# Shaping a nanobody against the ribonuclease E inhibitor RraB

This site on RraB, a ribonuclease E inhibitor from Gammaproteobacteria, sets hydrophobic and aromatic side chains beside exposed backbone and several aspartates. A nanobody must cover the nonpolar surface without stranding those polar groups away from water. Every structure and binding outcome here was computed, and none was measured.

Target sequence: MNIRTFLLGLIIANSYAYGADMRDILGKKITLDSLNEMFQNIKNETSWNISGPMLWGYFFTHHEPQKLEQAAEVLIKQGYKYVDIYLSDKDDPNEPDIYWLHVEKVEIHSPKTLDKRNDELYIFANKYALDSYDGMDVGPVKQ

Starting nanobody: EVQLVESGGGVVQPGGSLRLSCVASRIFFSPYRMAWYRQTPGNQRDWLATISSDGTTKYADSVKGRFTVSRDNAKNTVYLQMNSLRPEDTALYYCRDLDRGYWGQGTLVTVSS

Numbering is sequential along each chain rather than by an antibody scheme. Initially, the binder's CDR1 lay along the target strand from Asp134 to Gly139, while CDR3 reached target Phe59, Trp100 and the loop around Asp89. Each mutant was compared with the parent, the best design up to that point.

## 1. Arg100Val

Binder Arg100, in CDR3, rested against target Phe59 and Trp100. With valine there, predicted affinity decreased, and the parent was kept. The mutant could not be placed reliably, but valine may be too short to reach these rings.

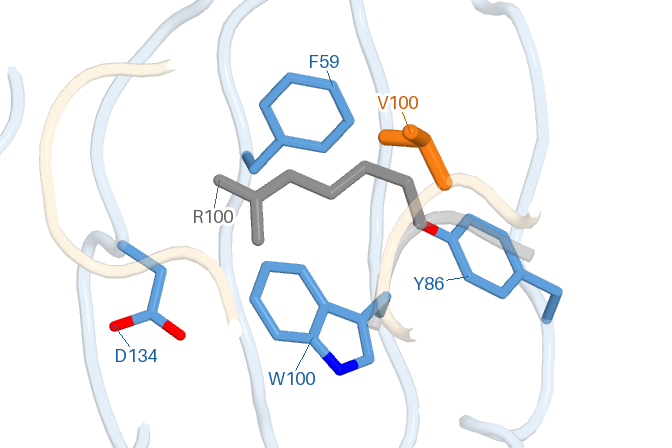
Arg100Val near target Phe59, Tyr86 and Trp100, with the old side chain gray, the new one orange and target residues blue. Throughout, dashed lines are the polar contacts of just the one model drawn; a bond that most other predictions lack is treated as absent in the text.

## 2. Phe29Ser

Binder Phe29, in CDR1, nestled among hydrophobic target residues including Leu35, Met38, Ile42 and Trp56, and paired its backbone with Met136. Serine made a far better predicted binder, which became the parent. It kept the backbone pairing and added a side-chain hydrogen bond to the Met136 backbone. Despite the lost hydrophobic contact, a small polar residue may let the loop settle more comfortably against the strand.

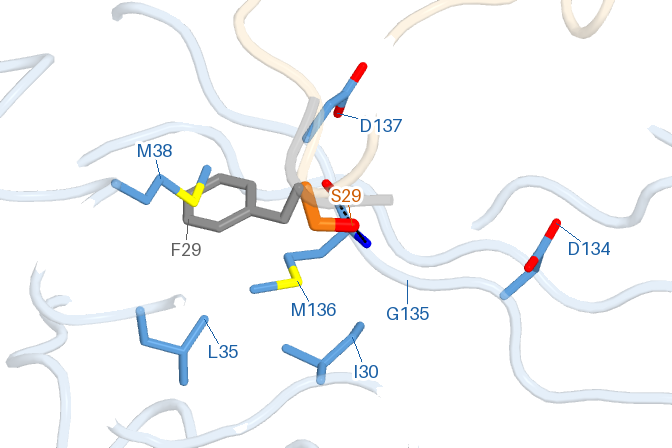
Phe29Ser beside target Leu35, Met38 and Met136.

## 3. Ser29Val

Valine replaced binder Ser29, which hydrogen-bonded to the backbone of target Met136. Computed binding went down sharply, so serine stayed. Valine touched target Met38 and Met136 but lost the hydrogen bonds. It has no hydroxyl, and its branching close to the main chain may have disturbed the backbone pairing.

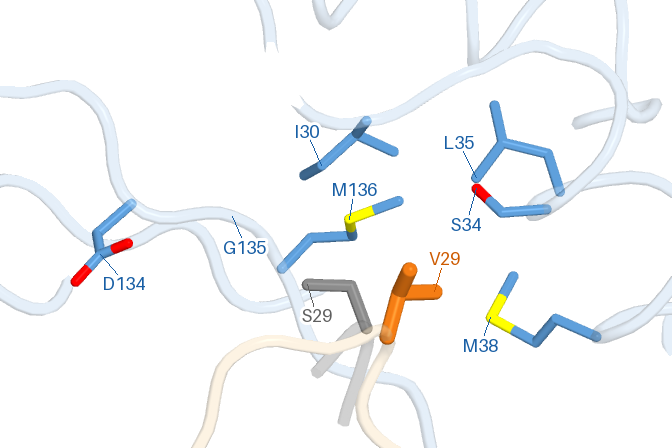
Ser29Val beside target Met38 and Met136.

## 4. Ser52Thr/Asp99Ser

Binder Ser52 in CDR2 grazed target Asp91, and Asp99 in CDR3 lay against target Trp100. The pair was predicted to be highly damaging and was discarded. The binder shifted, leaving Thr52 without a lasting contact and Ser99 only brushing target Trp100 and Asp134. Binder Arg33 lost its bonds to target Ser88, Asp89 and Asp91, which may explain the decline, though neither edit was isolated.

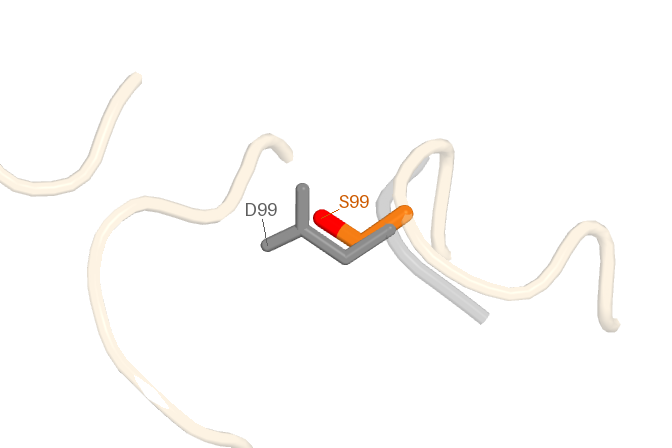
Asp99Ser, with the old binder laid onto the new pose and no target residue close enough to draw.

## 5. Phe28Ile

In CDR1, binder Phe28 touched target Phe59, Trp100, Met136 and Asp137. The isoleucine mutant was a much poorer predicted binder and was dropped. No dependable complex emerged, so contacts offer no explanation. Branching next to the backbone may suit this part of the loop badly.

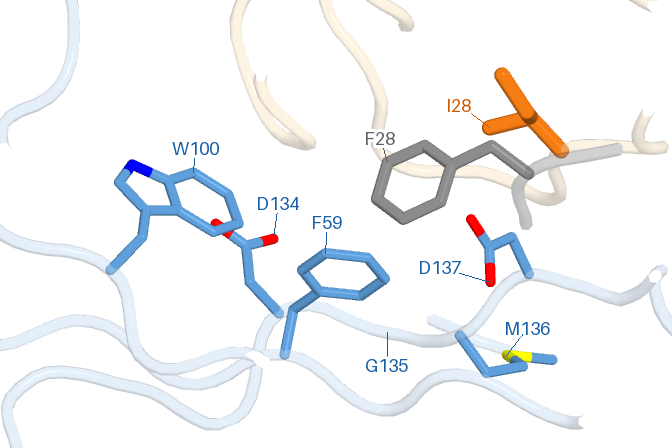
Phe28Ile near target Phe59, Trp100, Met136 and Asp137.

## 6. Leu98Gly/Asp99Glu/Arg100Phe

Binder Leu98 made backbone hydrogen bonds to target Ser88 and Asp89, Asp99 touched target Trp100, and Arg100 met target Phe59 and Tyr86 while forming a salt bridge with Asp137. Predicted affinity decreased, leaving the parent unchanged. Phe100 kept the aromatic contacts but could not form the salt bridge, while Gly98 and Glu99 made only glancing contact. Any of these losses could have contributed.

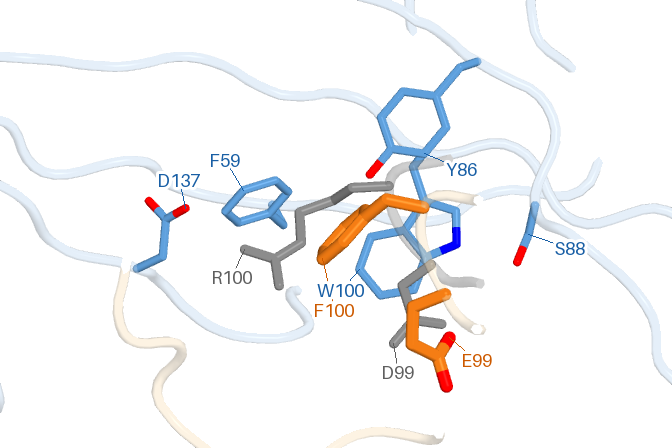
Arg100Phe and Asp99Glu near target Phe59, Tyr86, Trp100 and Asp137.

## 7. Phe28Arg/Ser29Val/Thr57Ile

Binder Phe28 touched target Phe59, Trp100, Met136 and Asp137, Ser29 bonded to the Met136 backbone, and Thr57 in CDR2 had no regular partner. Computed binding fell steeply, and none of the edits was retained. The mutant's placement was uncertain. Ser29Val had caused a large drop alone and could account for this one.

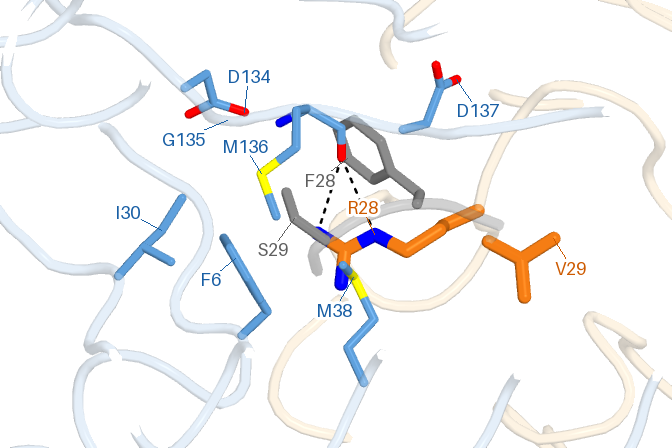
Phe28Arg and Ser29Val near target Met38, Asp134, Met136 and Asp137.

## 8. Ser29Arg/Leu98Asn/Asp99Tyr

Binder Ser29 bonded to target Met136, Leu98 to Ser88 and Asp89, and Asp99 lay on target Trp100. This combination was a far poorer predicted binder and was set aside. Tyr99 still met Trp100, but Arg29 touched target Ile30 and Met136 without hydrogen bonding, and Asn98 merely skimmed the Asp89 loop. Lost hydrogen bonds in both CDRs were a plausible cause.

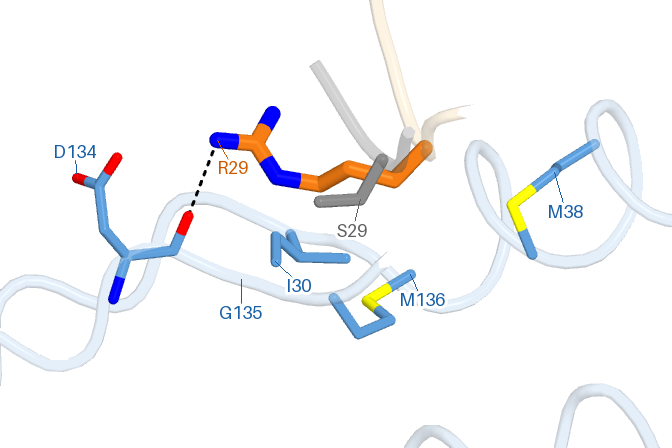
Ser29Arg beside target Ile30, Met38 and Met136.

## 9. Arg33Leu/Thr50Ser

Binder Arg33 in CDR1 hydrogen-bonded to target Ser88 and Asp89 and formed a salt bridge with Asp91, which Thr50 in CDR2 just reached. Predicted affinity decreased greatly, and the parent stood. Ser50 gained a hydrogen bond to Asp91, but Leu33 made only faint contact there. The acidic loop probably missed the arginine's charge and hydrogen-bond donors, although that edit was not tested alone.

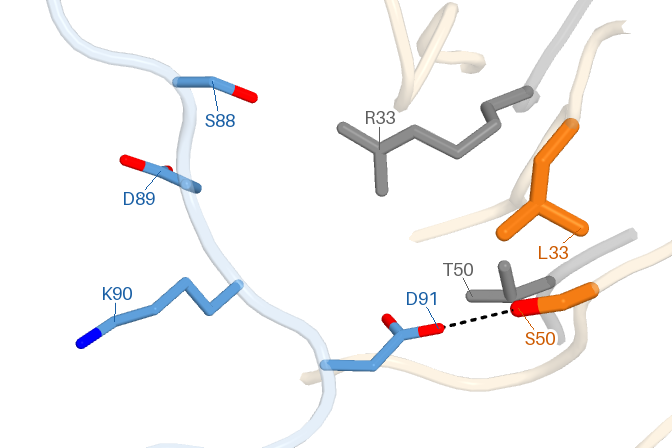
Arg33Leu and Thr50Ser near target Ser88, Asp89 and Asp91.

## 10. Ser29Phe/Leu98Ser

Binder Ser29 bonded to the backbone of target Met136, while Leu98 engaged target Ser88 and Asp89. Computed binding went down, and neither edit was adopted. Phe29 returned to its hydrophobic neighbors, including target Leu35, Met38 and Trp56, and Ser98 hydrogen-bonded to Asp89. As mutant 2 had suggested, more extensive contact at position 29 did not appear to help.

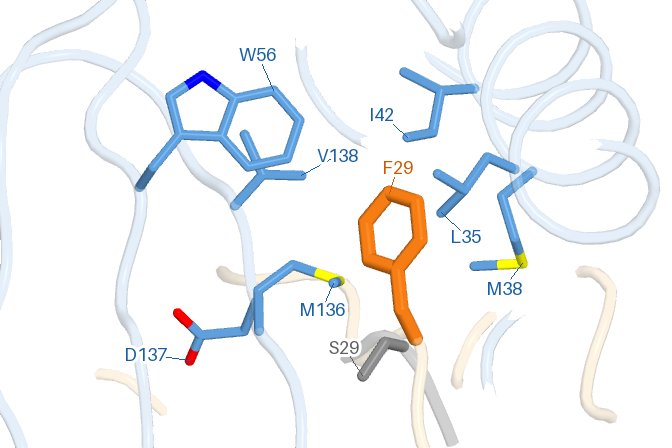
Ser29Phe among target Leu35, Met38, Ile42 and Trp56.

## 11. Phe28Arg

Arginine replaced binder Phe28, the neighbor of target Phe59, Trp100, Met136 and Asp137. The edit was predicted to be tolerated, with essentially no change, so the parent was kept. Arg28 touched only Asp137, implying that the ring was dispensable. Isoleucine's effect in mutant 5 therefore more likely reflected its shape than the loss of aromatic contact.

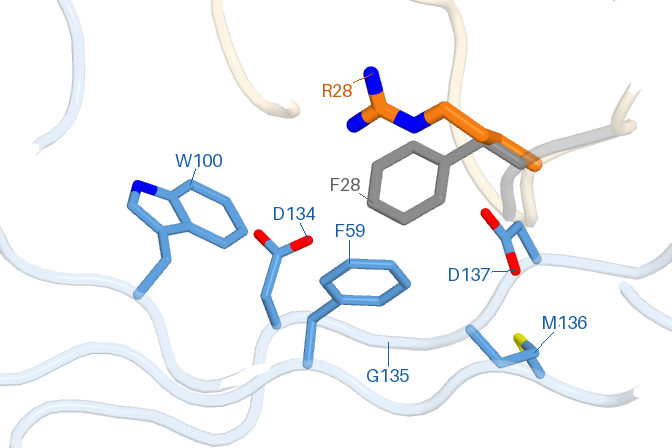
Phe28Arg near target Phe59, Trp100 and Asp137.

## 12. Phe28Leu/Arg33Pro/Asp97Leu

Binder Phe28 lay between target Phe59, Trp100, Met136 and Asp137, Arg33 held the Ser88 to Asp91 segment, and Asp97 in CDR3 brushed target Asp89. The mutant was a poorer predicted binder and went no further. Leu28 touched only Asp137, while Pro33 and Leu97 had no persistent partners. Because position 28 had already tolerated similarly reduced contact, losing Arg33 was a likelier cause, though Asp97Leu may have contributed.

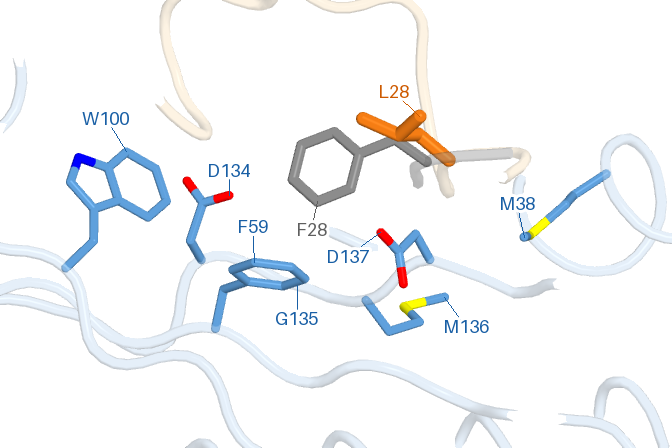
Phe28Leu near target Phe59, Trp100, Met136 and Asp137.

## 13. Ile27Tyr/Ser30Asn

In CDR1, binder Ile27 touched target Ile42 and Trp48 and paired its backbone with Val138, whereas Ser30 had no stable contact. Predicted affinity increased, and both edits entered the parent. Tyr27 preserved those interactions and extended to target Thr46, while Asn30 hydrogen-bonded to the backbone of target Asp134. Broader coverage by the ring, asparagine's longer reach, or both may have helped.

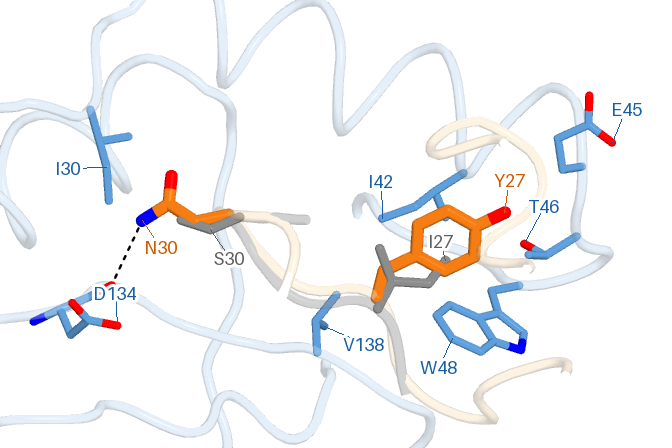
Ile27Tyr and Ser30Asn near target Ile42, Thr46, Trp48 and Asp134.

## 14. Phe28Arg/Pro31Asp/Leu98Lys

In the new parent, binder Phe28 touched target Asp137, Pro31 in CDR1 had no consistent partner, and Leu98 lay against target Asp89, bonding through its backbone. These edits were together predicted to be advantageous and were all carried forward. Arg28 formed a salt bridge with target Asp134, and Lys98 another with Asp91, while Asp31 stayed unengaged. Binder Ser29 traded its Met136 bonds for contact with target Ser34 and Met38. Better charge matching was a likely reason for the gain, but Phe28Arg alone had been neutral in the earlier parent, and no single edit can be credited.

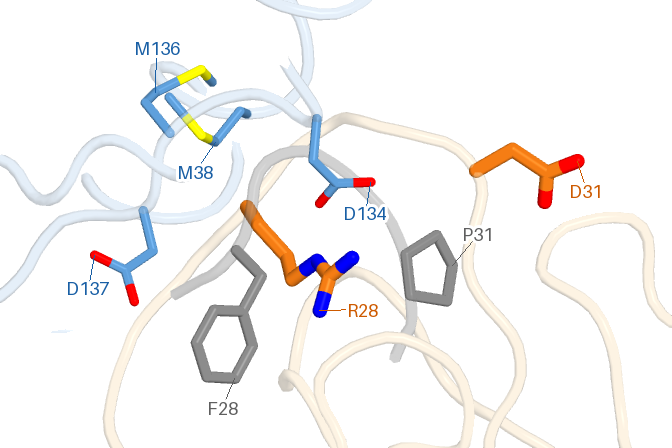
Phe28Arg and Pro31Asp near target Asp134, Met136 and Asp137.

## 15. Tyr27Arg/Arg96Gly

Binder Tyr27 covered target Met38, Ile42, Thr46 and Trp48, while Arg96 in CDR3 bonded to the backbone of target Asp89 and formed a salt bridge with Asp91. Computed binding went down a long way, and the parent was retained. Arg27 kept the backbone pairing with target Val138 but lost Met38 and Thr46, and Gly96 lost contact altogether. Placing charge on a largely nonpolar patch and removing it from an acidic one could each have been costly.

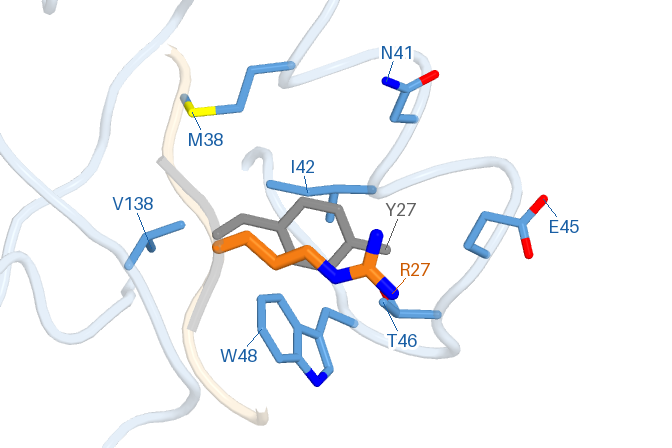
Tyr27Arg near target Met38, Ile42, Thr46 and Trp48.

## What this target wants from a binder

The best design was mutant 14, a far better predicted binder than the start, with a confidently modelled interface. It carried Ile27Tyr/Phe28Arg/Phe29Ser/Ser30Asn/Pro31Asp/Leu98Lys.

Final nanobody: EVQLVESGGGVVQPGGSLRLSCVASRYRSNDYRMAWYRQTPGNQRDWLATISSDGTTKYADSVKGRFTVSRDNAKNTVYLQMNSLRPEDTALYYCRDKDRGYWGQGTLVTVSS

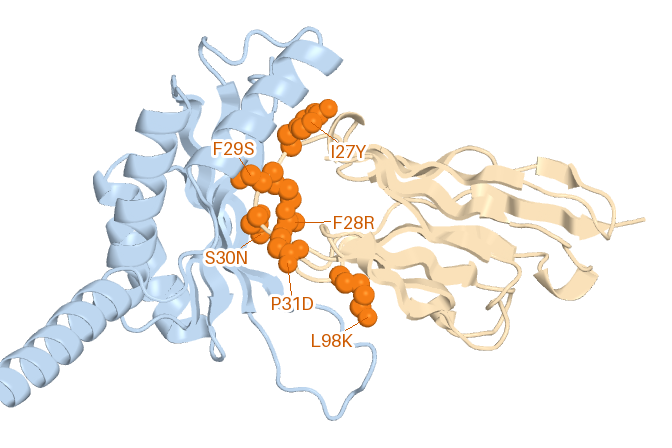
The final complex, with the target pale blue, the binder pale orange and side chains differing from the start as orange spheres.

The predictions favored an interface carried by binder positions 26 to 30 and by 96, 98 and 100. In CDR1, this meant a large, uncharged residue at 27 over target Ile42 and Trp48, a small polar one at 29, and a hydrogen-bonding residue at 30 facing target Asp134. Serine at 29 was the only edit shown to help alone, and its small size may matter most, since its Met136 bonds did not persist.

Around this core, the predictions favored positive charge. Binder Arg26, Arg28 and Arg100 met target Asp134 or Asp137, with Arg100 also lying on target Phe59 and Trp100, while binder Arg96 and Lys98 met target Asp91. Several of these preferences rested on combined edits, and Arg26 was never varied.

The predictions argued against isoleucine at binder position 28, valine or bulky residues at 29, and valine at 100. Less certainly, they disfavored arginine at 27 and the removal of Arg96 or Arg33, although Arg33 no longer made steady contact in the final complex.